The target is a 3'-5' exonuclease from Pseudomonadota, or possibly one domain of it. Its site is made mostly of loops and takes in both ends of the target chain. The binder is an antibody Fv, numbered sequentially along each chain rather than by an antibody scheme. Every structure and binding effect described here is predicted by computation, not measured.

Target sequence: MDVPTLYLVDIECAALPEAGDDGAVCMLAPGLYLVESGLSRSRLYHAWKRRHVPTRLLVAPLREAPKCKGMAPGALTWLCARGYR

Starting design: VH: QVQLVQSGAEVKKPGSSVKVSCKASGGSSDFDAAHWVRQAPGQGLEYLGYIRPGLGQTNYNEKFKGRVTITADKSTSTAYMELSSLRSEDTAVYYCARTLRSDDDSYDQYWGQGTMVTVSS VL: DVVMTQSPLSLPVTLGQPASISCRSSQSVINSDGVNKMYWFQQRPGQSPRRLIYKASNRASGVPDRFSGSGSGTDFTLKISRVEAEDVGVYYCMQSRHFPFTFGQGTKLEIK

Co-folded model of the target and the binder:
């Protein structure tokens, strides 16, 4: 019973990803996302690389929920709904 | 050689509270999540909730209506589950399960030995 | 809550023969990243549960290769290719796509 890992993802590609239908992807800014995923860092990186064919891609797990200022609306609500503080 | 050792069996009266501990010993202490699951006698498994101390994340099964509180002490590698306003139907074995933060495609999960909580008048 | 329904609930098996356990979820357990949030646990008599299969088809460390998991979405199967005496116990499926996480009712495997 694995709890999804919270990832910070930075990506540059022709068609930027949209927020996921299940709410697993939260846009912080164009090209910058929080992603909850049960995949390892390596598997998430390769899944995004295959799906989006980016010119740049960074995937990093977070050890704490991020502090944010000036990000897209809804980020704090997204975090609170998932039990982050 | 990671081991999870839970606190001993408890006999409680209806309306009281119980706090069960789950201490990790051996190898790595870099656990990601601690989960709590219970099993009433002769019954299946029921999920209570989890804590991820590093991310400050807790989630509880709403079935328990705020009666469950899960905490952790990182300095002692111990997770706790407290269940309040006990009823006879809370009689069960309470298990903790813990996960290490995953390396690429792998991660380990460990289970404590279980703690019997008996609620009787 | 997502209901996990196992079949059969009681499974007497001859030693050395295959066994198959079905699990169906009331909602899809596929995450948007394609991962099935579906797990199989074994509980031997008098013991704590242990994880056999994670993410529908991956064997946990130390689990013999006679155990395999398959399926996607709502329909999943645990197979044991050749049942051994040590396989006696109760098997649970579990989903972690939707909170609260939920288990199936359990399947009791016995040697007949």
């Amino acid at each position: 019973m694995d709890v999804p890992t919270l990832y910070l993802v930075d990506i540059e590609c022709a068609a930027l990803p949209e927020a996921g239908d299940d709410g697993a992807v939260c846009m912080l800014a164009p090209g910058l996302y929080l992603v909850e995923s049960g995949l390892s860092r390596s598997r998430l990186y390769h899944a995004w690389k295959r799906r989006h064919v980016p010119t740049r891609l960074l995937v990093a797990p977070l050890r704490e929920a991020p502090k944010c200022k000036g990000m897209a609306p809804g980020a704090l609500t997204w975090l609170c709904a998932r039990g982050y503080r | 050689q990671v081991q999870l050792v839970q606190s001993g069996a408890e006999v409680k009266k209806p309306g009281s509270s119980v706090k069960v501990s789950c201490k990790a010993s051996g190898g790595s202490s870099d656990f990601d999540a601690a989960h709590w699951v219970r099993q009433a006698p002769g019954q299946g498994l029921e999920y209570l909730g989890y804590i991820r101390p590093g991310l400050g994340q807790t989630n509880y099964n709403e079935k328990f209506k705020g009666r469950v509180t899960i905490t952790a002490d990182k300095s002692t590698s111990t997770a706790y589950m407290e269940l309040s306003s006990l009823r006879s139907e809370d009689t069960a074995v309470y298990y903790c399960a813990r996960t290490l933060r995953s390396d690429d495609d792998s991660y380990d999960q460990y289970w404590g030995q279980g703690t019997m909580v008996t609620v009787s008048s | 809550d997502v209901v996990m329904t196992q079949s059969p609930l009681s499974l007497p098996v001859t030693l050395g023969q295959p066994a198959s356990i079905s699990c169906r979820s009331s909602q899809s357990v596929i995450n948007s990243d394609g991962v099935n949030k579906m797990y199989w646990f074994q509980q031997r008599p008098g013991q704590s549960p242990r994880r056999l299969i994670y993410k529908a088809s991956n064997r946990a460390s130390g689990v013999p290769d006679r155990f395999s998991g398959s399926g996607s979405g709502t329909d999943f199967t645990l197979k044991i290719s050749r049942v051994e005496a040590e396989d006696v116990g109760v098997y649970y499926c579990m989903q972690s796509r939707h909170f609260p996480f939920t288990f199936g009712q359990g399947t009791k495997l016995e040697i007949k």

At the start, target M1 tucks between the two antibody chains. The heavy-chain CDR-H2 loop lies against target L62 to E64 and R82 to Y84, while light-chain CDR-L1 faces target D22 and S37 to L39. Each trial is compared with the baseline, the best design up to that point.

Q: What is the expected affinity change for heavy-chain A97N?

A: None to speak of, so the baseline stays. This CDR-H3 alanine only grazes target M1, whereas the larger asparagine rests against it. Elsewhere, light-chain Y39 gains a hydrogen bond to the backbone of target D2, and light-chain K55 loses one to that of target G38. The gains and the loss may offset each other.

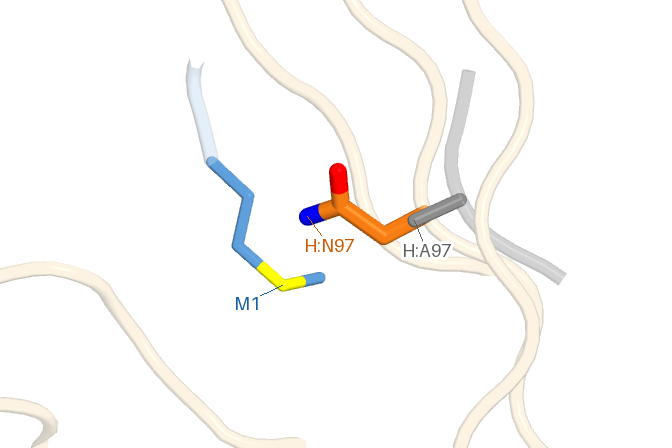
Heavy-chain A97N beside target M1, with the old side chain in gray, the new one in orange and the target in blue. In every panel, a dashed line is a polar contact in that particular model; only those that persist from model to model count as bonds in the text.

Q: Does light-chain D33I favour or disfavour binding?

A: It is predicted to disfavour binding and is dropped. The CDR-L1 aspartate hydrogen-bonds to target S37 and lies against target L39. An isoleucine side chain cannot make that bond, which may explain the decline, though the variant has no reliable pose to inspect.

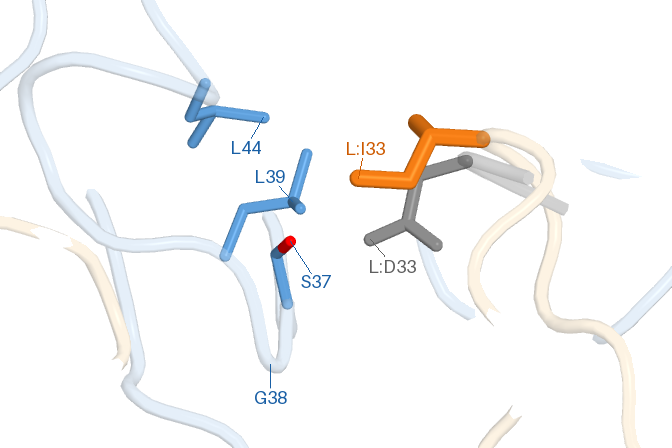
Light-chain D33I laid onto the earlier design's pose, with target S37, G38, L39 and L44.

Q: Should I expect light-chain S32T to leave binding intact, or change it?

A: Expect it to leave binding intact, and the baseline keeps serine. This CDR-L1 residue makes two hydrogen bonds with target D22, while threonine holds no steady contact. The salt bridge from light-chain R97 to target D22 is among the other losses, but heavy-chain K74 gains one with target E64, perhaps compensating.

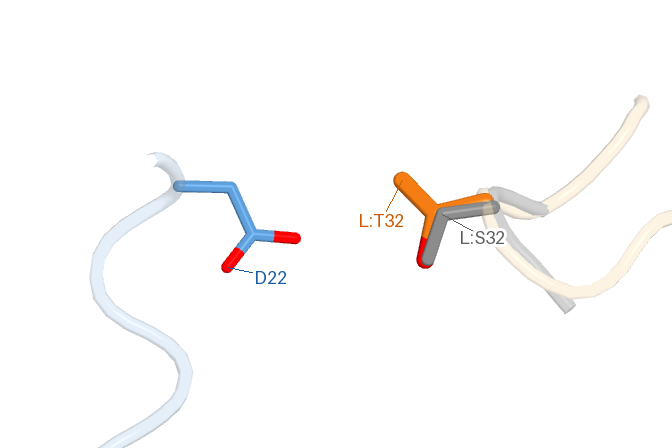
Light-chain S32T near target D22, with the old binder laid onto the new pose.

Q: Do heavy-chain L55V and light-chain Y39K together improve recognition of the target?

A: No, predicted recognition worsens, and neither is kept. The CDR-H2 leucine nestles among target L6, L62, R63, E64 and Y84, and the CDR-L1 tyrosine leans on target D2. Valine has a shorter reach and lysine lacks the flat ring, so either could cost packing. The variant cannot be placed with confidence, and the two effects cannot be separated.

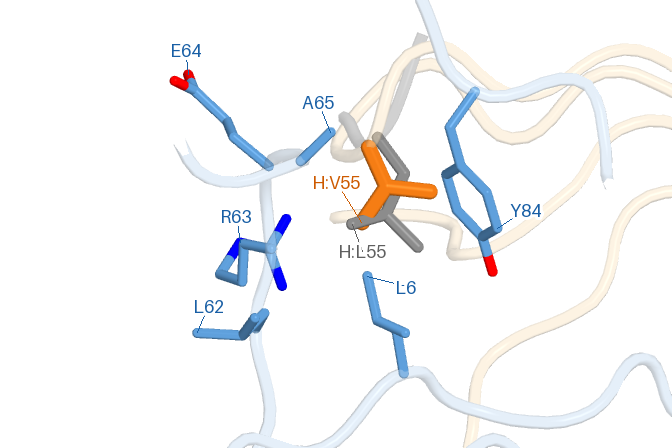
Heavy-chain L55V among target L6, L62, R63, E64, A65 and Y84.

Q: Would heavy-chain R52S make the binder better?

A: Probably not; it looks worse in the prediction, so arginine stays. From CDR-H2, it lies along target V3 and hydrogen-bonds to the backbone of target P4. Serine is probably too short to do either, although the variant's pose is uncertain.

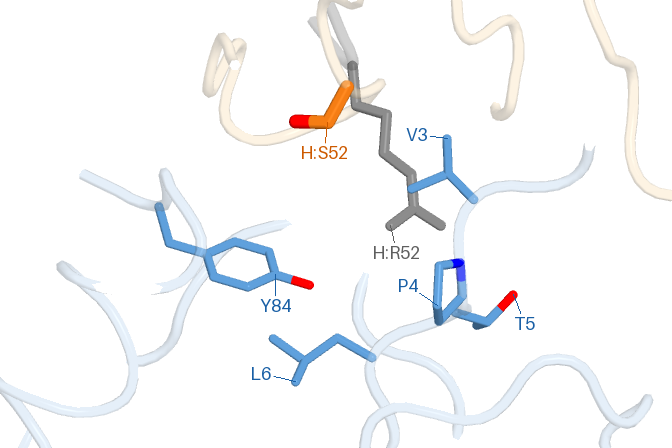
Heavy-chain R52S laid onto the earlier design's pose, with target V3, P4, T5, L6 and Y84.

Q: What affinity change is expected from heavy-chain L55D?

A: A decrease, and the baseline stands. No dependable pose emerges, but leucine's neighbours suggest a reason. Target L6, L62 and Y84 offer a largely nonpolar surface, where a carboxylate would give up water for little return, even with target R63 nearby.

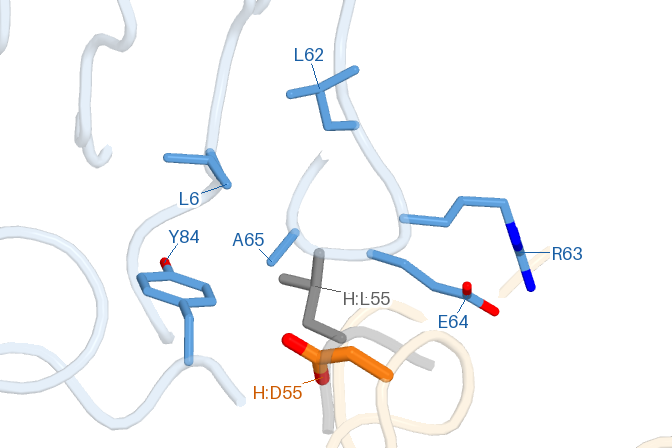
Heavy-chain L55D among target L6, L62, R63, E64, A65 and Y84.

Q: Is binding favoured or disfavoured by light-chain D33S?

A: It is disfavoured in the prediction, so aspartate remains. Serine is polar, but it is shorter and uncharged, and may not reproduce the bond to target S37 or the contact with target L39. Its own contacts are unresolved. Together with the isoleucine result, this suggests that neither polarity nor bulk alone is enough.

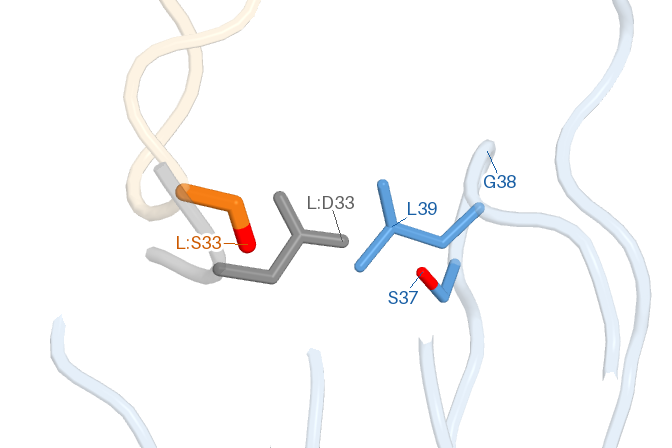
Light-chain D33S beside target S37, G38 and L39.

Q: Should I expect heavy-chain T58I to change binding, or leave it intact?

A: Expect a change for the better, and the mutation joins the baseline. Both residues make the same backbone-to-backbone hydrogen bond from CDR-H2 to target G83. Isoleucine keeps threonine's branched shape and lacks its hydroxyl, but the contacts do not explain the gain.

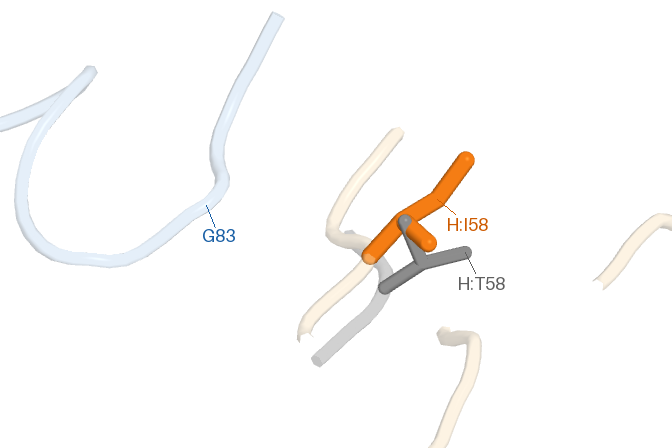
Heavy-chain T58I beside target G83.

Q: Does heavy-chain L55N confer improved recognition of the target?

A: No, predicted recognition becomes far worse, and leucine is retained. Asparagine is close to leucine in size, but its amide seems ill suited to the patch around target L6, L62 and Y84. The variant has no trustworthy pose. Since neutral asparagine and charged aspartate both fare poorly, lost hydrophobic packing is a likelier cause than charge alone.

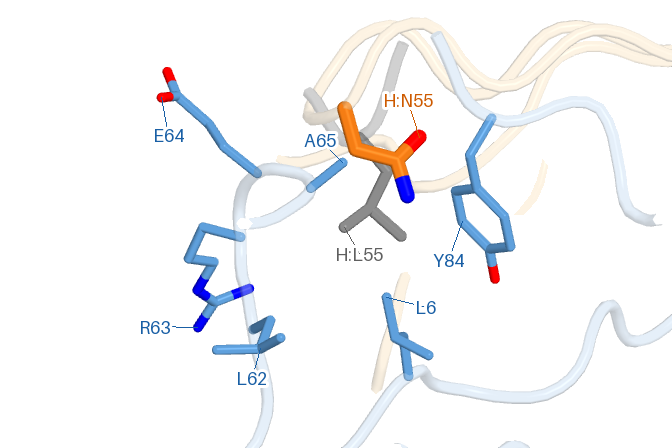
Heavy-chain L55N laid onto the earlier design's pose, with target L6, L62, R63, E64, A65 and Y84.

Q: Would light-chain S32T make the binder better now that heavy-chain I58 is present?

A: Probably not; predicted binding looks unchanged, and serine stays. This time threonine rests against target D22, though without serine's two hydrogen bonds. Those bonds therefore appear dispensable in both backgrounds.

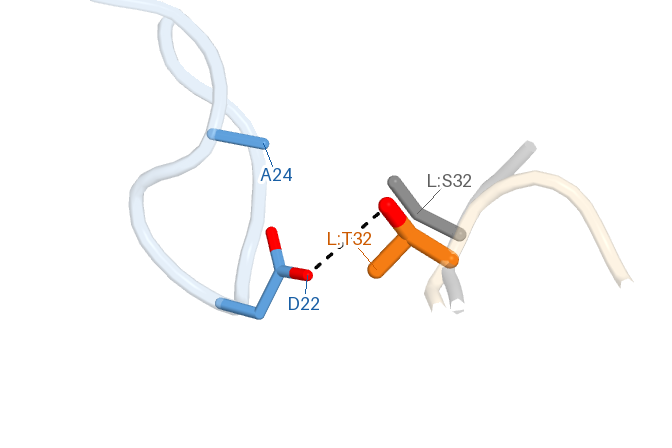
Light-chain S32T beside target D22 and A24.

Q: What is the expected affinity change for heavy-chain G56R?

A: An increase, and the mutation is carried forward. The CDR-H2 glycine makes a backbone-to-backbone hydrogen bond with target R85. Arginine preserves it and also packs against that residue. Two positive side chains may seem a poor match, but arginines have long stems and flat ends that can lie together, and the added contact may account for the gain.

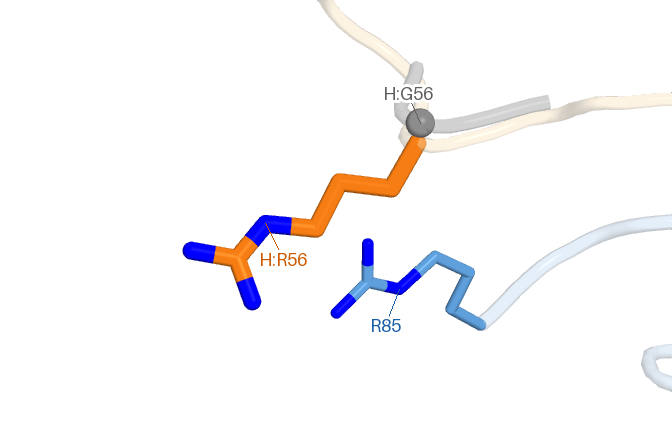
Heavy-chain G56R beside target R85.

Q: Does heavy-chain Q109E favour or disfavour binding?

A: It is predicted to favour binding and enters the baseline. The CDR-H3 glutamine hardly reaches target M1, whereas glutamate hydrogen-bonds to its backbone. Because M1 begins the modelled chain, a carboxylate plausibly suits its positively charged amino end. Heavy-chain R52 also gains a hydrogen bond to target Y84, while heavy-chain V37 loses its packing against target M1.

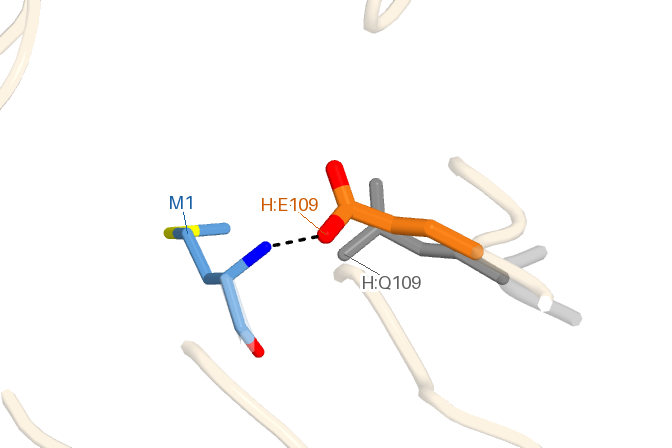
Heavy-chain Q109E beside target M1.

Q: Should I expect heavy-chain H35I with light-chain N31I to leave binding intact, or change it?

A: Expect a large change for the worse, and both are discarded. In CDR-H1, isoleucine still touches target M1 but lacks histidine's hydrogen bond to its backbone. In CDR-L1, an asparagine that brushes target D22 becomes an isoleucine lying against target G38 and L39. Among other shifts, heavy-chain Y47 loses its packing with target M1, and heavy-chain N59 its bond to the backbone of target R82. Lost hydrogen bonds may outweigh the new contacts, but neither mutation can be blamed alone.

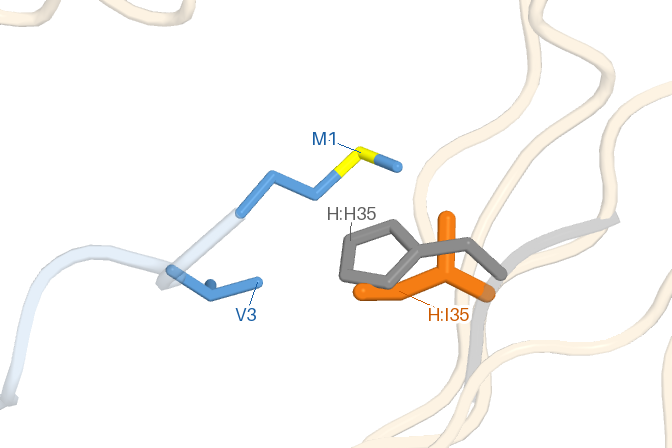
Heavy-chain H35I beside target M1 and V3.

Q: Does light-chain K37W improve recognition of the target?

A: Yes, predicted recognition improves, and this becomes the baseline. The CDR-L1 lysine only skims target G38, while tryptophan's broad ring spans target D2, V3, P4 and G38. Heavy-chain G54 and R56 also pick up contacts with target A65, and light-chain V35 with target G38, though heavy-chain D105 loses its salt bridge to target R43. The benefit could come from adding the ring or from removing the lysine.

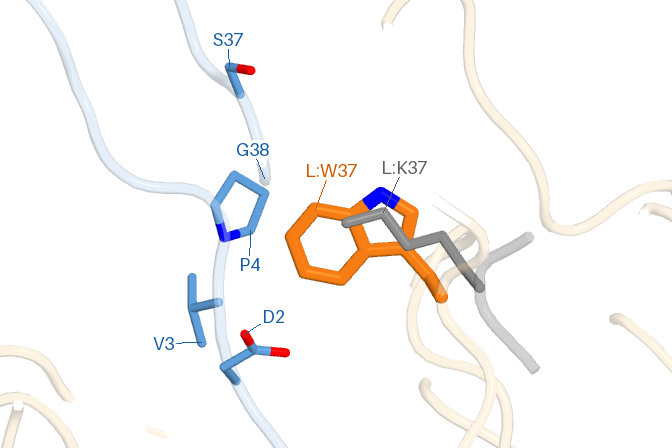
Light-chain K37W with target D2, V3, P4, S37 and G38.

Q: Would light-chain D33L make the binder better?

A: Probably not; it looks far worse in the prediction and is set aside. In this baseline, aspartate hydrogen-bonds to both target S37 and the backbone of target G38, and rests on target L39. Leucine makes neither bond and has only glancing contact with target S37, L39 and R51. As with isoleucine and serine, the missing carboxylate is the likely problem.

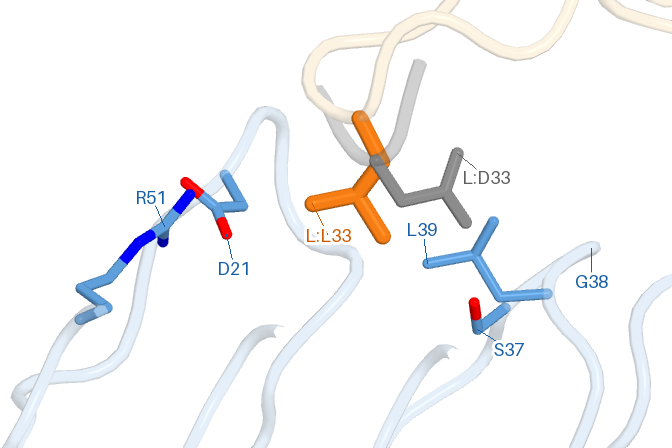
Light-chain D33L with target D21, S37, G38, L39 and R51.

Q: What affinity change is expected from heavy-chain Y107L together with light-chain N31S?

A: An increase, and both pass into the baseline. The CDR-H3 tyrosine lies against target M1 and D2 and hydrogen-bonds to their backbone, while leucine scarcely meets D2. In CDR-L1, serine brushes target D22 where asparagine has no steady contact. Light-chain W37 and F101 gain packing with target S37 and V3 respectively, but two more hydrogen bonds disappear elsewhere. Smaller side chains might let the surfaces settle together, yet the contacts do not clearly explain the gain, and neither mutation can claim it alone.

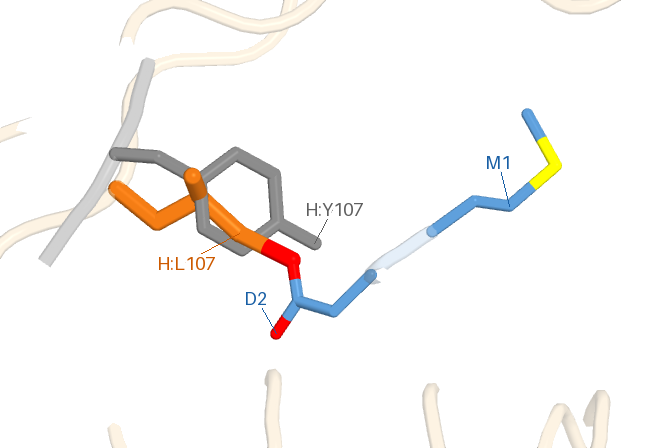
Heavy-chain Y107L beside target M1 and D2.

Q: Does light-chain W37S favour or disfavour binding?

A: It is predicted to do neither, so the baseline keeps tryptophan. Serine gives up all of the ring's packing against target D2, V3, P4, S37 and G38. Light-chain Y39 moves its hydrogen bond from the side chain of target D2 to the backbone, and light-chain D33 loses its bond to target G38. Since so small a residue does about as well, the earlier gain here may owe more to removing lysine, although the background has changed in between.

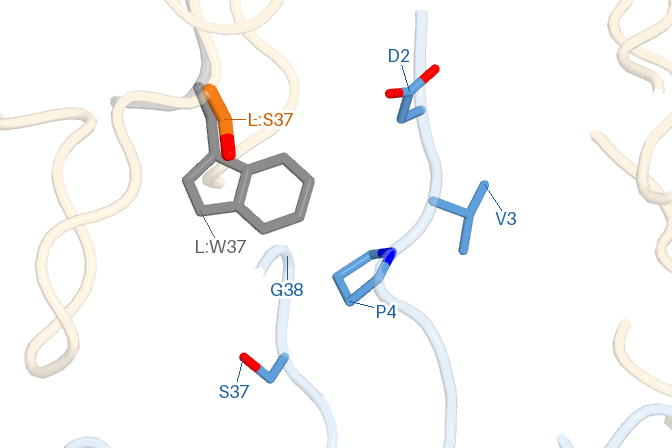
Light-chain W37S with target D2, V3, P4, S37 and G38.

The best design overall carries heavy-chain G56R, T58I, Y107L and Q109E, with light-chain N31S and K37W. It is predicted to bind far better than the start, and its interface is modelled with confidence.

Final design: VH: QVQLVQSGAEVKKPGSSVKVSCKASGGSSDFDAAHWVRQAPGQGLEYLGYIRPGLRQINYNEKFKGRVTITADKSTSTAYMELSSLRSEDTAVYYCARTLRSDDDSLDEYWGQGTMVTVSS VL: DVVMTQSPLSLPVTLGQPASISCRSSQSVISSDGVNWMYWFQQRPGQSPRRLIYKASNRASGVPDRFSGSGSGTDFTLKISRVEAEDVGVYYCMQSRHFPFTFGQGTKLEIK

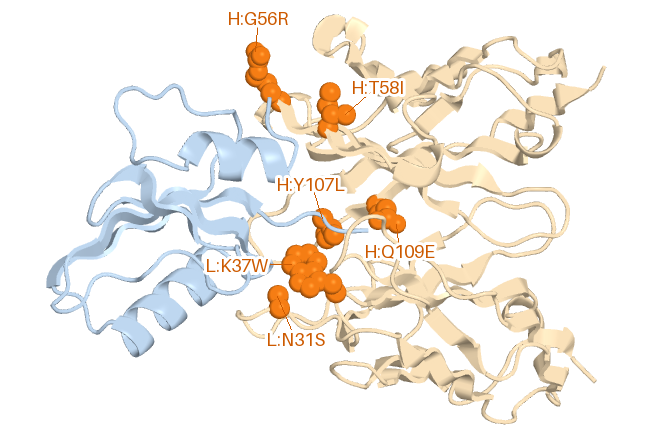
The whole final complex, with the target in pale blue, the binder in pale orange and the side chains that differ from the start as orange spheres.

Against this target, the predictions favour an interface carried by three regions. In heavy-chain CDR-H2, they favour leucine at 55 for the nonpolar patch around target L62 and Y84, and arginine at 52 to reach target V3 and P4. They also favour arginine at 56 and isoleucine at 58, where the loop's backbone pairs with the target's tail. At the target's amino end, they favour glutamate at heavy-chain 109. Beside target S37 and G38, they favour aspartate at light-chain 33.

Heavy-chain L107 and light-chain S31 are supported only as a pair. There is latitude at light-chain 32, which accepts serine or threonine, and at light-chain 37, where tryptophan outdoes lysine but serine can stand in for it. The predictions argue against aspartate or asparagine at heavy-chain 55, serine at heavy-chain 52, and hydrophobic residues or serine at light-chain 33. They also disfavour heavy-chain L55V combined with light-chain Y39K, and heavy-chain H35I combined with light-chain N31I.